# Antibody substitutions against a glycine cleavage system H protein

The target is the glycine cleavage system H protein of Byssochlamys spectabilis.

Target (residues unprefixed): MSSFVRAARPFASRVLSQTLPRSTCVPRFAPVRFPRGSVRSFSQSPFLQVKKYTESHEWVELDDKGVATIGISEYAANSLGDVVYVELPTPDLEVAANEPIGAVESVKSASDVLSPVSGRVIEANSVLDDSAKTINASPEGDGWIAKVEVSDASELDSLLDAQAYKDLVGEAEDH

Starting Fv (heavy chain H: and light chain L:, each numbered sequentially): VH: QVQLVETGGGLVQPGGSLRLSCEASEIFIGGEFMTWVRQAPGKGLEWVSLITLEGRTLLSDSLKGRFTVSRDNSKNTMNLEMNSLRAGDTAVYYCARLVRGKGRRIDVWGQGTTVTVSS VL: AIQLTQSPSSLSASVGDRVTITCQATHDIKSKLNWYQQKPGKAPKLLIYDASNLHTGVPSRFSGSGFGTTFTFTISSLQPEDIATYFCHQYKYRQLIFGPGTKVEIK

Co-folded model of the target and the binder:
Amino acid sequence: MSSFVRAARPFASRVLSQTLPRSTCVPRFAPVRFPRGSVRSFSQSPFLQVKKYTESHEWVELDDKGVATIGISEYAANSLGDVVYVELPTPDLEVAANEPIGAVESVKSASDVLSPVSGRVIEANSVLDDSAKTINASPEGDGWIAKVEVSDASELDSLLDAQAYKDLVGEAEDH
Amino acid sequence: QVQLVETGGGLVQPGGSLRLSCEASEIFIGGEFMTWVRQAPGKGLEWVSLITLEGRTLLSDSLKGRFTVSRDNSKNTMNLEMNSLRAGDTAVYYCARLVRGKGRRIDVWGQGTTVTVSS
Amino acid sequence: AIQLTQSPSSLSASVGDRVTITCQATHDIKSKLNWYQQKPGKAPKLLIYDASNLHTGVPSRFSGSGFGTTFTFTISSLQPEDIATYFCHQYKYRQLIFGPGTKVEIK
């Protein structure tokens, strides 16, 4: 019990929990741009470049060539604090959805990055070898971690869209 | 002077199991990244596993499903459970500390414990 | 997957000779390469980290250099106590891969 004074929670599980309440549901992102009457438009091909999120705070964006870019959300990056090291996946690594693909380390904690999709790693962001703080500066942009050639694009259908993820994160912060 | 002492090596038949233990002194193992590295007779070094301060474990792909790494912070020990052992698992097994963050390196090694898998 | 190779696999040299060992990576690992010494019957010891930094207490006759895919380890003047196998080790990618080692002997 007392040895747990180290209290460095895995950022994924602690961020999902009630330990980091924020009293305001202030949009950290630009206002949501969902189309009105959004039913039935999701039947479009996988080349819709819409960002999706997992409950463990990864984001994924699939391009029109079947390549998914993966990183951690801004919420996850803020919860970690200053990132000092990123454990990148080996090229050609095969992963299943929800399998660890890498890790992000801050001064006090390290957390796995779980792949949102099944596939083969074709690229890791080597900028992070020398500039791990890029994760903090641009977590959902230049701070991407891996690119995966997806084996099953339908896996994205069950992931959270931006609004659903914003709701998830707002609920955790309130508690 | 940080010290790591491995125990639990020995002779075992193919298909058997063995549990290695690494006891640390002068450091708290729960605050470190700890790793197992093995070396077959006359061969090079092979990374086996890692356990982080948060308890995340990582094993070499060829050993997944047969080996499990864990630690007991109250005893300041790291353990390697080895199952379904094969002749190819014959090696000296080293416990070591992997410096985390920048300049990642293995800076402290134990003396090793020998595992022999033979009929 | 990333692989490391070392050349030569073994060498013999006289005391006082300059010894050079090369490590090659199949992928760009920038400077994330370390060198270890293992004397016969002993555990490995860290000599050089991040391609070129001497670990505390390591004699200055040991040095390293390189960036990207090709790395060099040098002993400027071989001593009898330097009989060992030398391993390179990369940490850029998830799996911590060692090179196959270079055995150094005295003629």
């Amino acid at each position: 019990m007392s040895s747990f004074v180290r209290a460095a929670r895995p950022f994924a599980s602690r961020v999902l929990s009630q330990t980091l309440p924020r009293s305001t549901c202030v949009p950290r992102f630009a206002p949501v741009r969902f189309p009105r009457g959004s039913v039935r438009s999701f039947s479009q091909s996988p080349f819709l470049q819409v960002k999706k999120y997992t409950e463990s705070h990864e984001w994924v964006e699939l391009d029109d060539k079947g390549v998914a870019t993966i990183g951690i959300s801004e919420y996850a990056a803020n919860s970690l604090g200053d990132v000092v090291y990123v454990e990148l996946p080996t090229p050609d690594l095969e992963v299943a959805a929800n399998e660890p693909i890498g890790a992000v380390e801050s001064v006090k904690s390290a957390s796995d990055v779980l792949s949102p999709v099944s596939g083969r790693v074709i690229e890791a962001n080597s900028v992070l070898d020398d500039s791990a703080k890029t994760i903090n500066a641009s977590p959902e942009g230049d701070g991407w971690i891996a690119k995966v050639e997806v084996s099953d694009a339908s896996e994205l259908d069950s992931l959270l869209d931006a609004q659903a993820y914003k709701d998830l994160v707002g609920e955790a912060e309130d508690h | 002077q940080v010290q790591l002492v491995e125990t639990g090596g020995g002779l075992v038949q193919p298909g058997g199991s063995l549990r290695l233990s690494c006891e640390a002194s002068e450091i708290f193992i729960g605050g470190e990244f700890m790793t197992w590295v093995r070396q077959a007779p006359g061969k090079g070094l092979e990374w086996v596993s890692l356990i982080t301060l948060e308890g995340r474990t990582l094993l070499s792909d060829s050993l997944k499903g047969r080996f499990t790494v864990s630690r007991d912070n109250s005893k300041n020990t790291m353990n390697l459970e080895m199952n379904s052992l094969r002749a190819g698992d014959t090696a000296v097994y080293y416990c070591a500390r992997l410096v985390r963050g920048k300049g990642r390196r293995i800076d402290v090694w134990g003396q090793g414990t020998t595992v022999t898998v033979s009929s | 997957a990333i692989q490391l190779t070392q050349s030569p696999s073994s060498l013999s040299a006289s005391v006082g000779d300059r010894v050079t060992i090369t490590c090659q990576a199949t992928h760009d690992i920038k400077s994330k390469l370390n060198w270890y010494q293992q004397k016969p019957g002993k555990a490995p010891k860290l000599l050089i980290y991040d391609a070129s930094n001497l670990h505390t207490g390591v004699p200055s006759r040991f040095s390293g250099s390189g960036f990207g895919t090709t790395f060099t380890f040098t002993i400027s003047s071989l001593q009898p106590e330097d009989i060992a196998t030398y391993f390179c080790h990369q940490y850029k990618y998830r799996q911590l891969i060692f090179g196959p080692g270079t055995k150094v002997e005295i003629k």

All structures and binding changes here are computational predictions, unconfirmed by measurement.

## H:F33N + L:Y91S

Problem: Could this pair give the binder a tighter hold on the target?

Solution: No, the predicted hold is looser. In the starting design, H:F33 rests against E105 and A110, while L:Y91 lies against Y85 and hydrogen-bonds to it through its backbone. Two rings give way to small polar groups, plausibly costing contact surface, but the variant cannot be placed reliably.

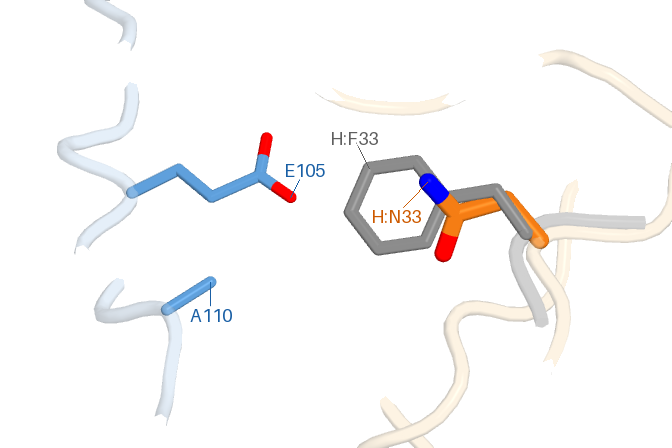
H:F33N near E105 and A110, with the old side chain gray, the new one orange and target residues blue. In every panel, a dashed line is a polar contact in that particular model; only those that persist from model to model count as bonds in the text.

## H:F33P + H:R104H + L:Y93N

Problem: Is this combination an upgrade?

Solution: No, it is a large predicted downgrade, with no dependable pose. Besides removing the H:F33 ring, it replaces H:R104, which contacts Y85 and forms a salt bridge with E105, and L:Y93, which covers T90 and P91. Shorter, mostly neutral histidine is probably a poor partner for glutamate, though any of the three could be responsible.

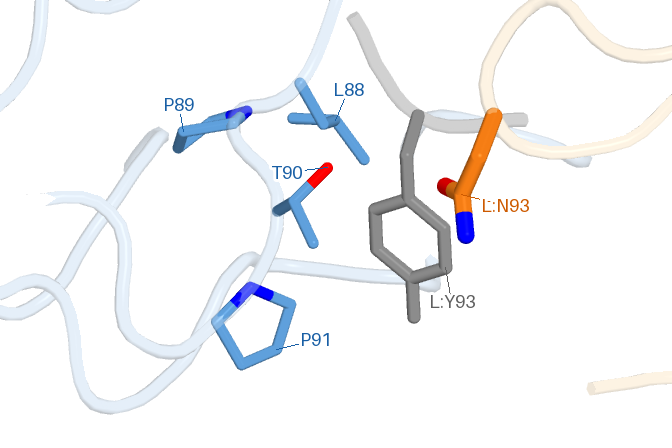
L:Y93N beside L88, P89, T90 and P91.

## H:G31A + H:R56M + L:R94P

Problem: Is this variant a poorer binder than the baseline?

Solution: Yes, it is predicted to be far poorer, and its placement is uncertain. H:G31 has no lasting contact, but H:R56 pairs with D112 and L:R94 with E87. Both charges disappear. Proline also lacks a backbone NH, which may disrupt the main-chain hydrogen bond between L:R94 and L88.

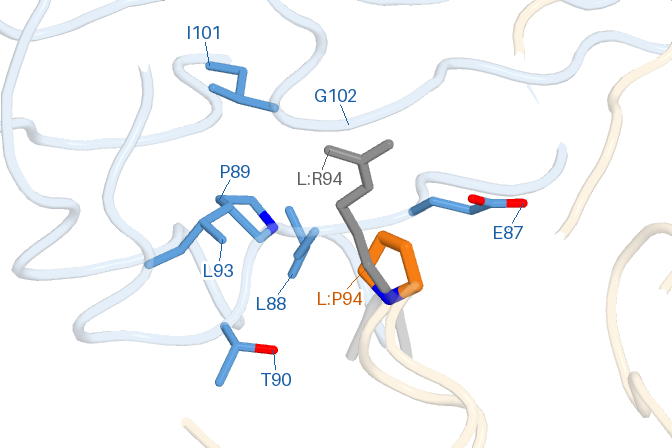
L:R94P near E87, L88 and G102.

## H:G30Y + H:L58M + H:G101Y

Problem: Is this variant worth synthesizing for tighter binding?

Solution: No, it is expected to bind much worse. In the baseline, H:G30 makes no stable contact, H:L58 grazes E87, and the H:G101 backbone hydrogen-bonds to E105. Tyrosines in place of glycines could crowd or reshape the loops, but without a credible pose this remains a guess.

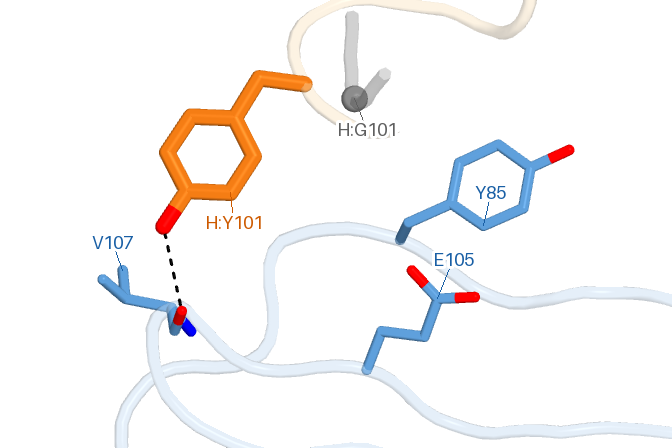
H:G101Y near Y85, E105 and V107.

## H:F33Y + H:L58S + H:G101L

Problem: True or false: relative to the baseline, these substitutions would favor binding.

Solution: True, by prediction, and this becomes the baseline. H:Y33 keeps a ring against E105 and adds a hydrogen bond to it, as its new hydroxyl allows. H:S58 gives up a marginal contact with E87, while H:L101 brushes V84 in place of glycine's bond to E105. The tyrosine is an appealing explanation, but its effect is not isolated.

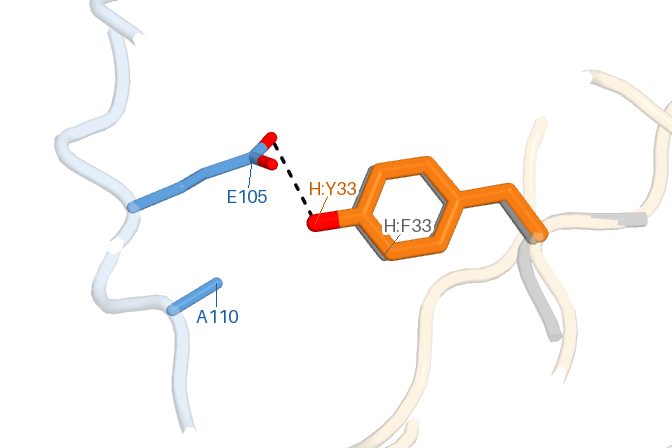
H:F33Y beside E105 and A110.

## L:Y91F + L:Y93P + L:R94F

Problem: What does this combination do to binding?

Solution: It sharply weakens predicted binding, leaving no trustworthy pose. L:Y91 keeps a ring for Y85, but the L:Y93 ring over P89, T90 and P91 is gone. Phenylalanine also cannot reproduce the L:R94 salt bridge to E87 or its hydrogen bond to the G102 backbone. These losses in CDR-L3 probably add up.

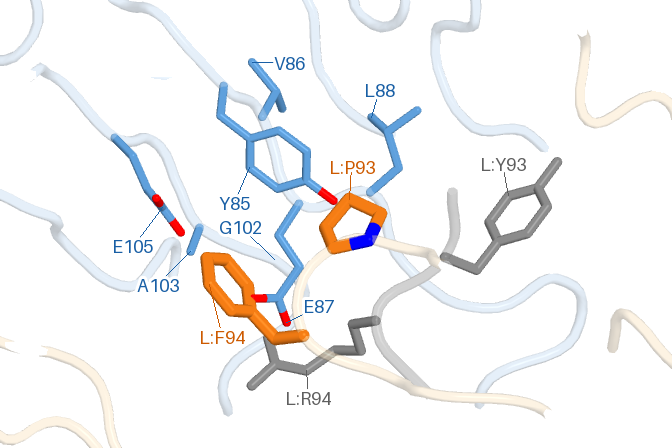
L:R94F and L:Y93P laid onto the baseline pose, near Y85, E87, L88 and G102.

## H:E54Q + H:G103R

Problem: Could this pair tighten the binder's hold?

Solution: Yes, the modelled hold is tighter, and the pair joins the baseline. H:E54 only skims the target, whereas H:Q54 hydrogen-bonds to the S106 backbone and settles against S109 and A110. Neither H:G103 nor H:R103 makes a lasting contact. Both substitutions make the binder more positive, which may suit this acidic surface. Elsewhere, contacts form with D92 and L93, while hydrogen bonds to V107, D129 and Y85 lapse.

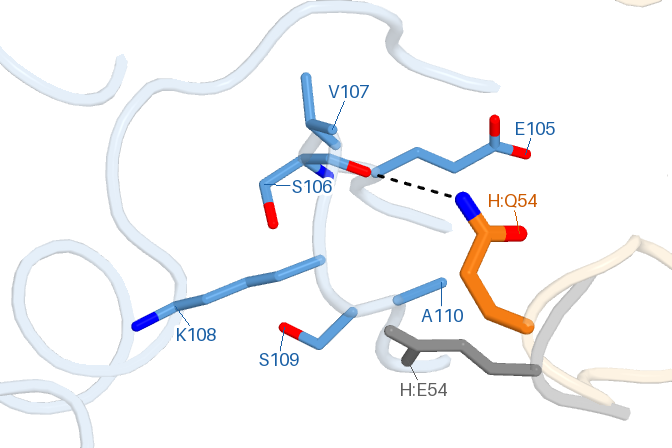
H:E54Q near S106, S109 and A110, with the old binder laid onto the new pose.

## H:T57S + L:H55Q

Problem: Is this pair an upgrade?

Solution: No, the prediction is a steep downgrade, with no reliable pose. H:T57 only grazes D112, and L:H55 has no regular target partner. The contacts do not explain the result.

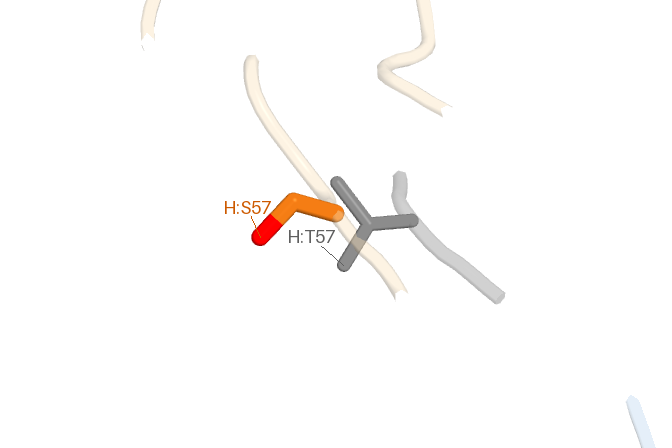
H:T57S, with no target residue close enough to be drawn.

## H:Q54A + H:R56G

Problem: Is this variant a poorer binder than the baseline?

Solution: Yes, much poorer by prediction, and its position is unresolved. Alanine removes the H:Q54 amide, along with its likely role in bonding to S106. Glycine removes the H:R56 side chain, which now forms salt bridges with E87, E105 and D112. Trimming both may leave CDR-H2 too little to grip with.

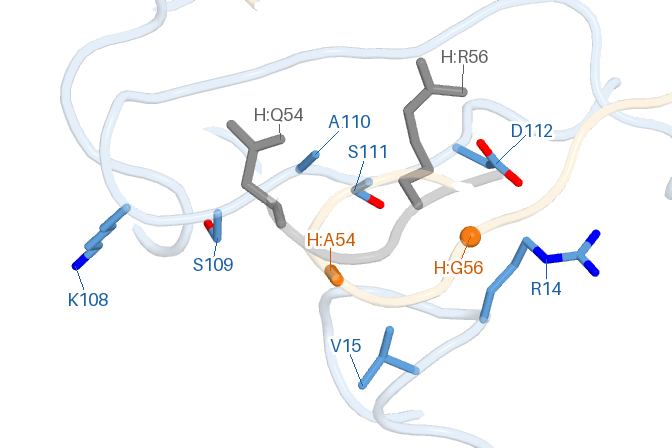
H:R56G and H:Q54A near S109, A110 and D112.

## H:R56G + L:H55Q

Problem: Is this variant worth synthesizing for tighter binding?

Solution: No, its computed binding is far worse. H:G56 gains nothing in return for the lost salt bridges, and L:Q55, like the histidine, has no steady partner. The binder shifts: H:R100 engages E105, S106 and V107, but the D92 and L93 contacts go. L:H55Q is in both this variant and the earlier pair with H:T57S, so glycine cannot take the blame alone.

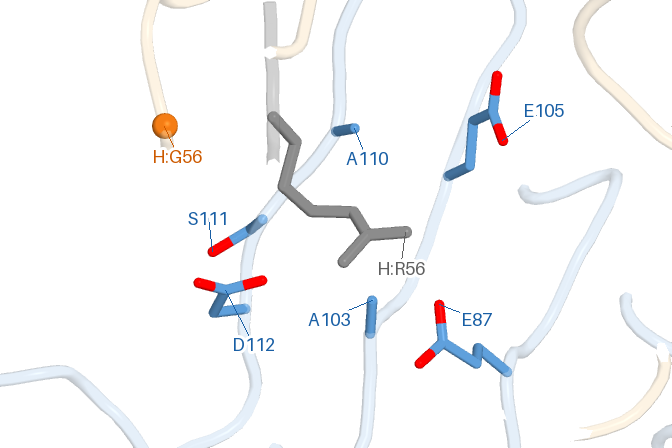
H:R56G near E87, E105 and D112.

## H:S58G + L:K32A

Problem: True or false: relative to the baseline, this pair would favor binding.

Solution: False; it is predicted to disfavor binding strongly, and no convincing pose emerges. In this baseline, H:S58 hydrogen-bonds to E87 and L:K32 lies against D129. Losing a hydroxyl and a positive charge probably leaves both acidic residues less well matched.

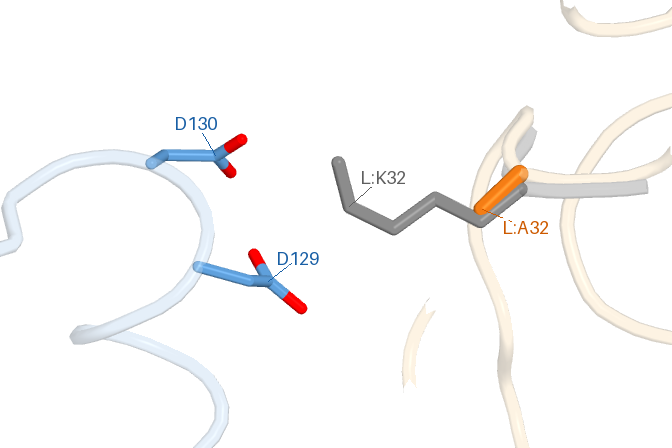
L:K32A laid onto the baseline pose, near D129 and D130.

## H:R56V + L:R94Q

Problem: What does this pair do to binding?

Solution: It greatly weakens modelled binding, and the pose is uncertain. H:R56 and L:R94 both pair with E87, the former also with E105 and D112. Valine is nonpolar, and glutamine can hydrogen-bond but carries no charge. As with H:R56M and L:R94P, removing both arginines seems to leave the acidic cluster short of partners.

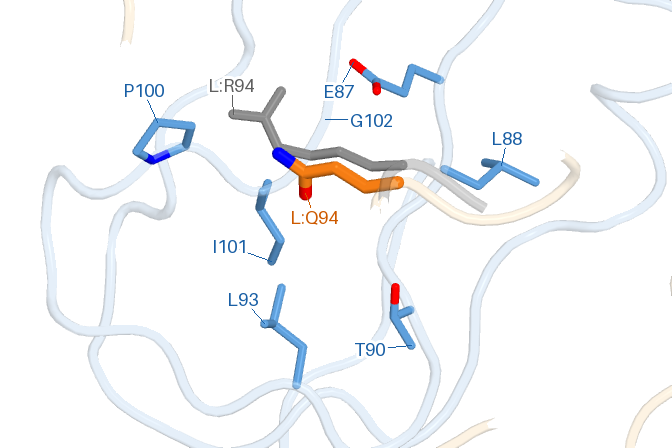
L:R94Q near E87, L88 and G102.

## H:Y33H + H:R103G + L:K30R

Problem: Could these substitutions give a tighter hold?

Solution: No, a looser hold is predicted. H:H33 scarcely reaches E105, losing tyrosine's hydrogen bond, and the restored H:G103 only brushes Y85. L:R30 retains lysine's salt bridges to D129 and D130 but loses its contact and hydrogen bond with S126. Contacts with L93 and A124 also vanish, so the cost may be spread across the interface.

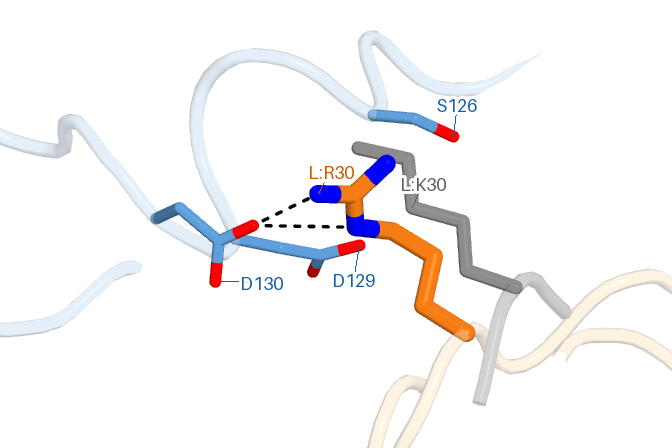
L:K30R beside S126, D129 and D130.

## H:R56G + L:Y91S

Problem: Is this pair an upgrade?

Solution: Yes, it is a large predicted upgrade and becomes the baseline. The binder shifts, and H:G56 trades arginine's salt bridges for a backbone hydrogen bond to D112. H:T52 also bonds to D112 and H:L53 meets S109, while H:Y33 leaves E105. L:S91, like the tyrosine, only grazes Y85.

Both substitutions appear earlier in variants that fare worse, so context matters. Together they may make room for CDR-H2 to sit closer to D112, but neither is tested alone.

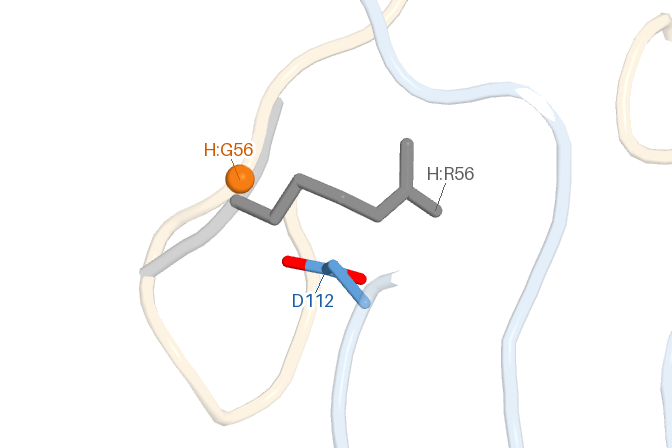
H:R56G beside D112, with the old binder laid onto the new pose.

## What the target wants

The best design carries H:F33Y + H:E54Q + H:R56G + H:L58S + H:G101L + H:G103R + L:Y91S and is predicted to bind far better than the start.

Final sequence: VH: QVQLVETGGGLVQPGGSLRLSCEASEIFIGGEYMTWVRQAPGKGLEWVSLITLQGGTSLSDSLKGRFTVSRDNSKNTMNLEMNSLRAGDTAVYYCARLVRLKRRRIDVWGQGTTVTVSS VL: AIQLTQSPSSLSASVGDRVTITCQATHDIKSKLNWYQQKPGKAPKLLIYDASNLHTGVPSRFSGSGFGTTFTFTISSLQPEDIATYFCHQSKYRQLIFGPGTKVEIK

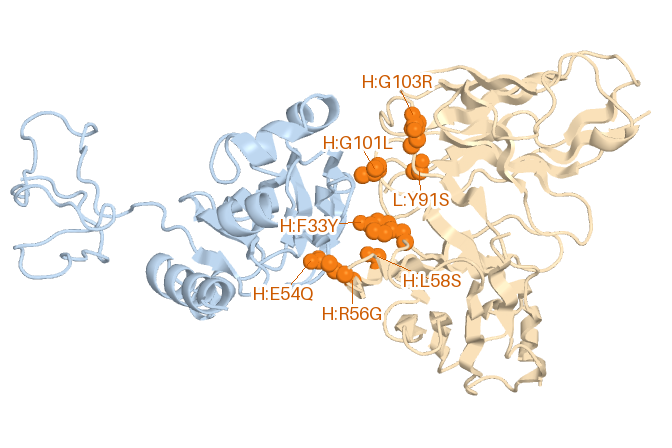
The final complex, with the target pale blue, the binder pale orange and substituted side chains as orange spheres.

The predictions favor positive side chains facing the target's acidic residues: H:R100 and H:R104 at E105, H:R104 and L:R94 at E87, and L:K92 at D129. D112 takes a salt bridge from L:R94 and hydrogen bonds from H:T52, H:Q54 and the H:G56 backbone. Around these, they favor a ring at L:Y93 over P89 to P91, H:Y33 and H:L53 against A110, and H:L101 against V84.

They disfavor variants that replace L:R94 or L:Y93, put proline in the contact loops, swap H:Y33 or H:F33 for a smaller residue, or carry L:H55Q. Glycine at H:56 is favored only alongside L:Y91S. Every variant combines substitutions, so each single-position preference remains an inference.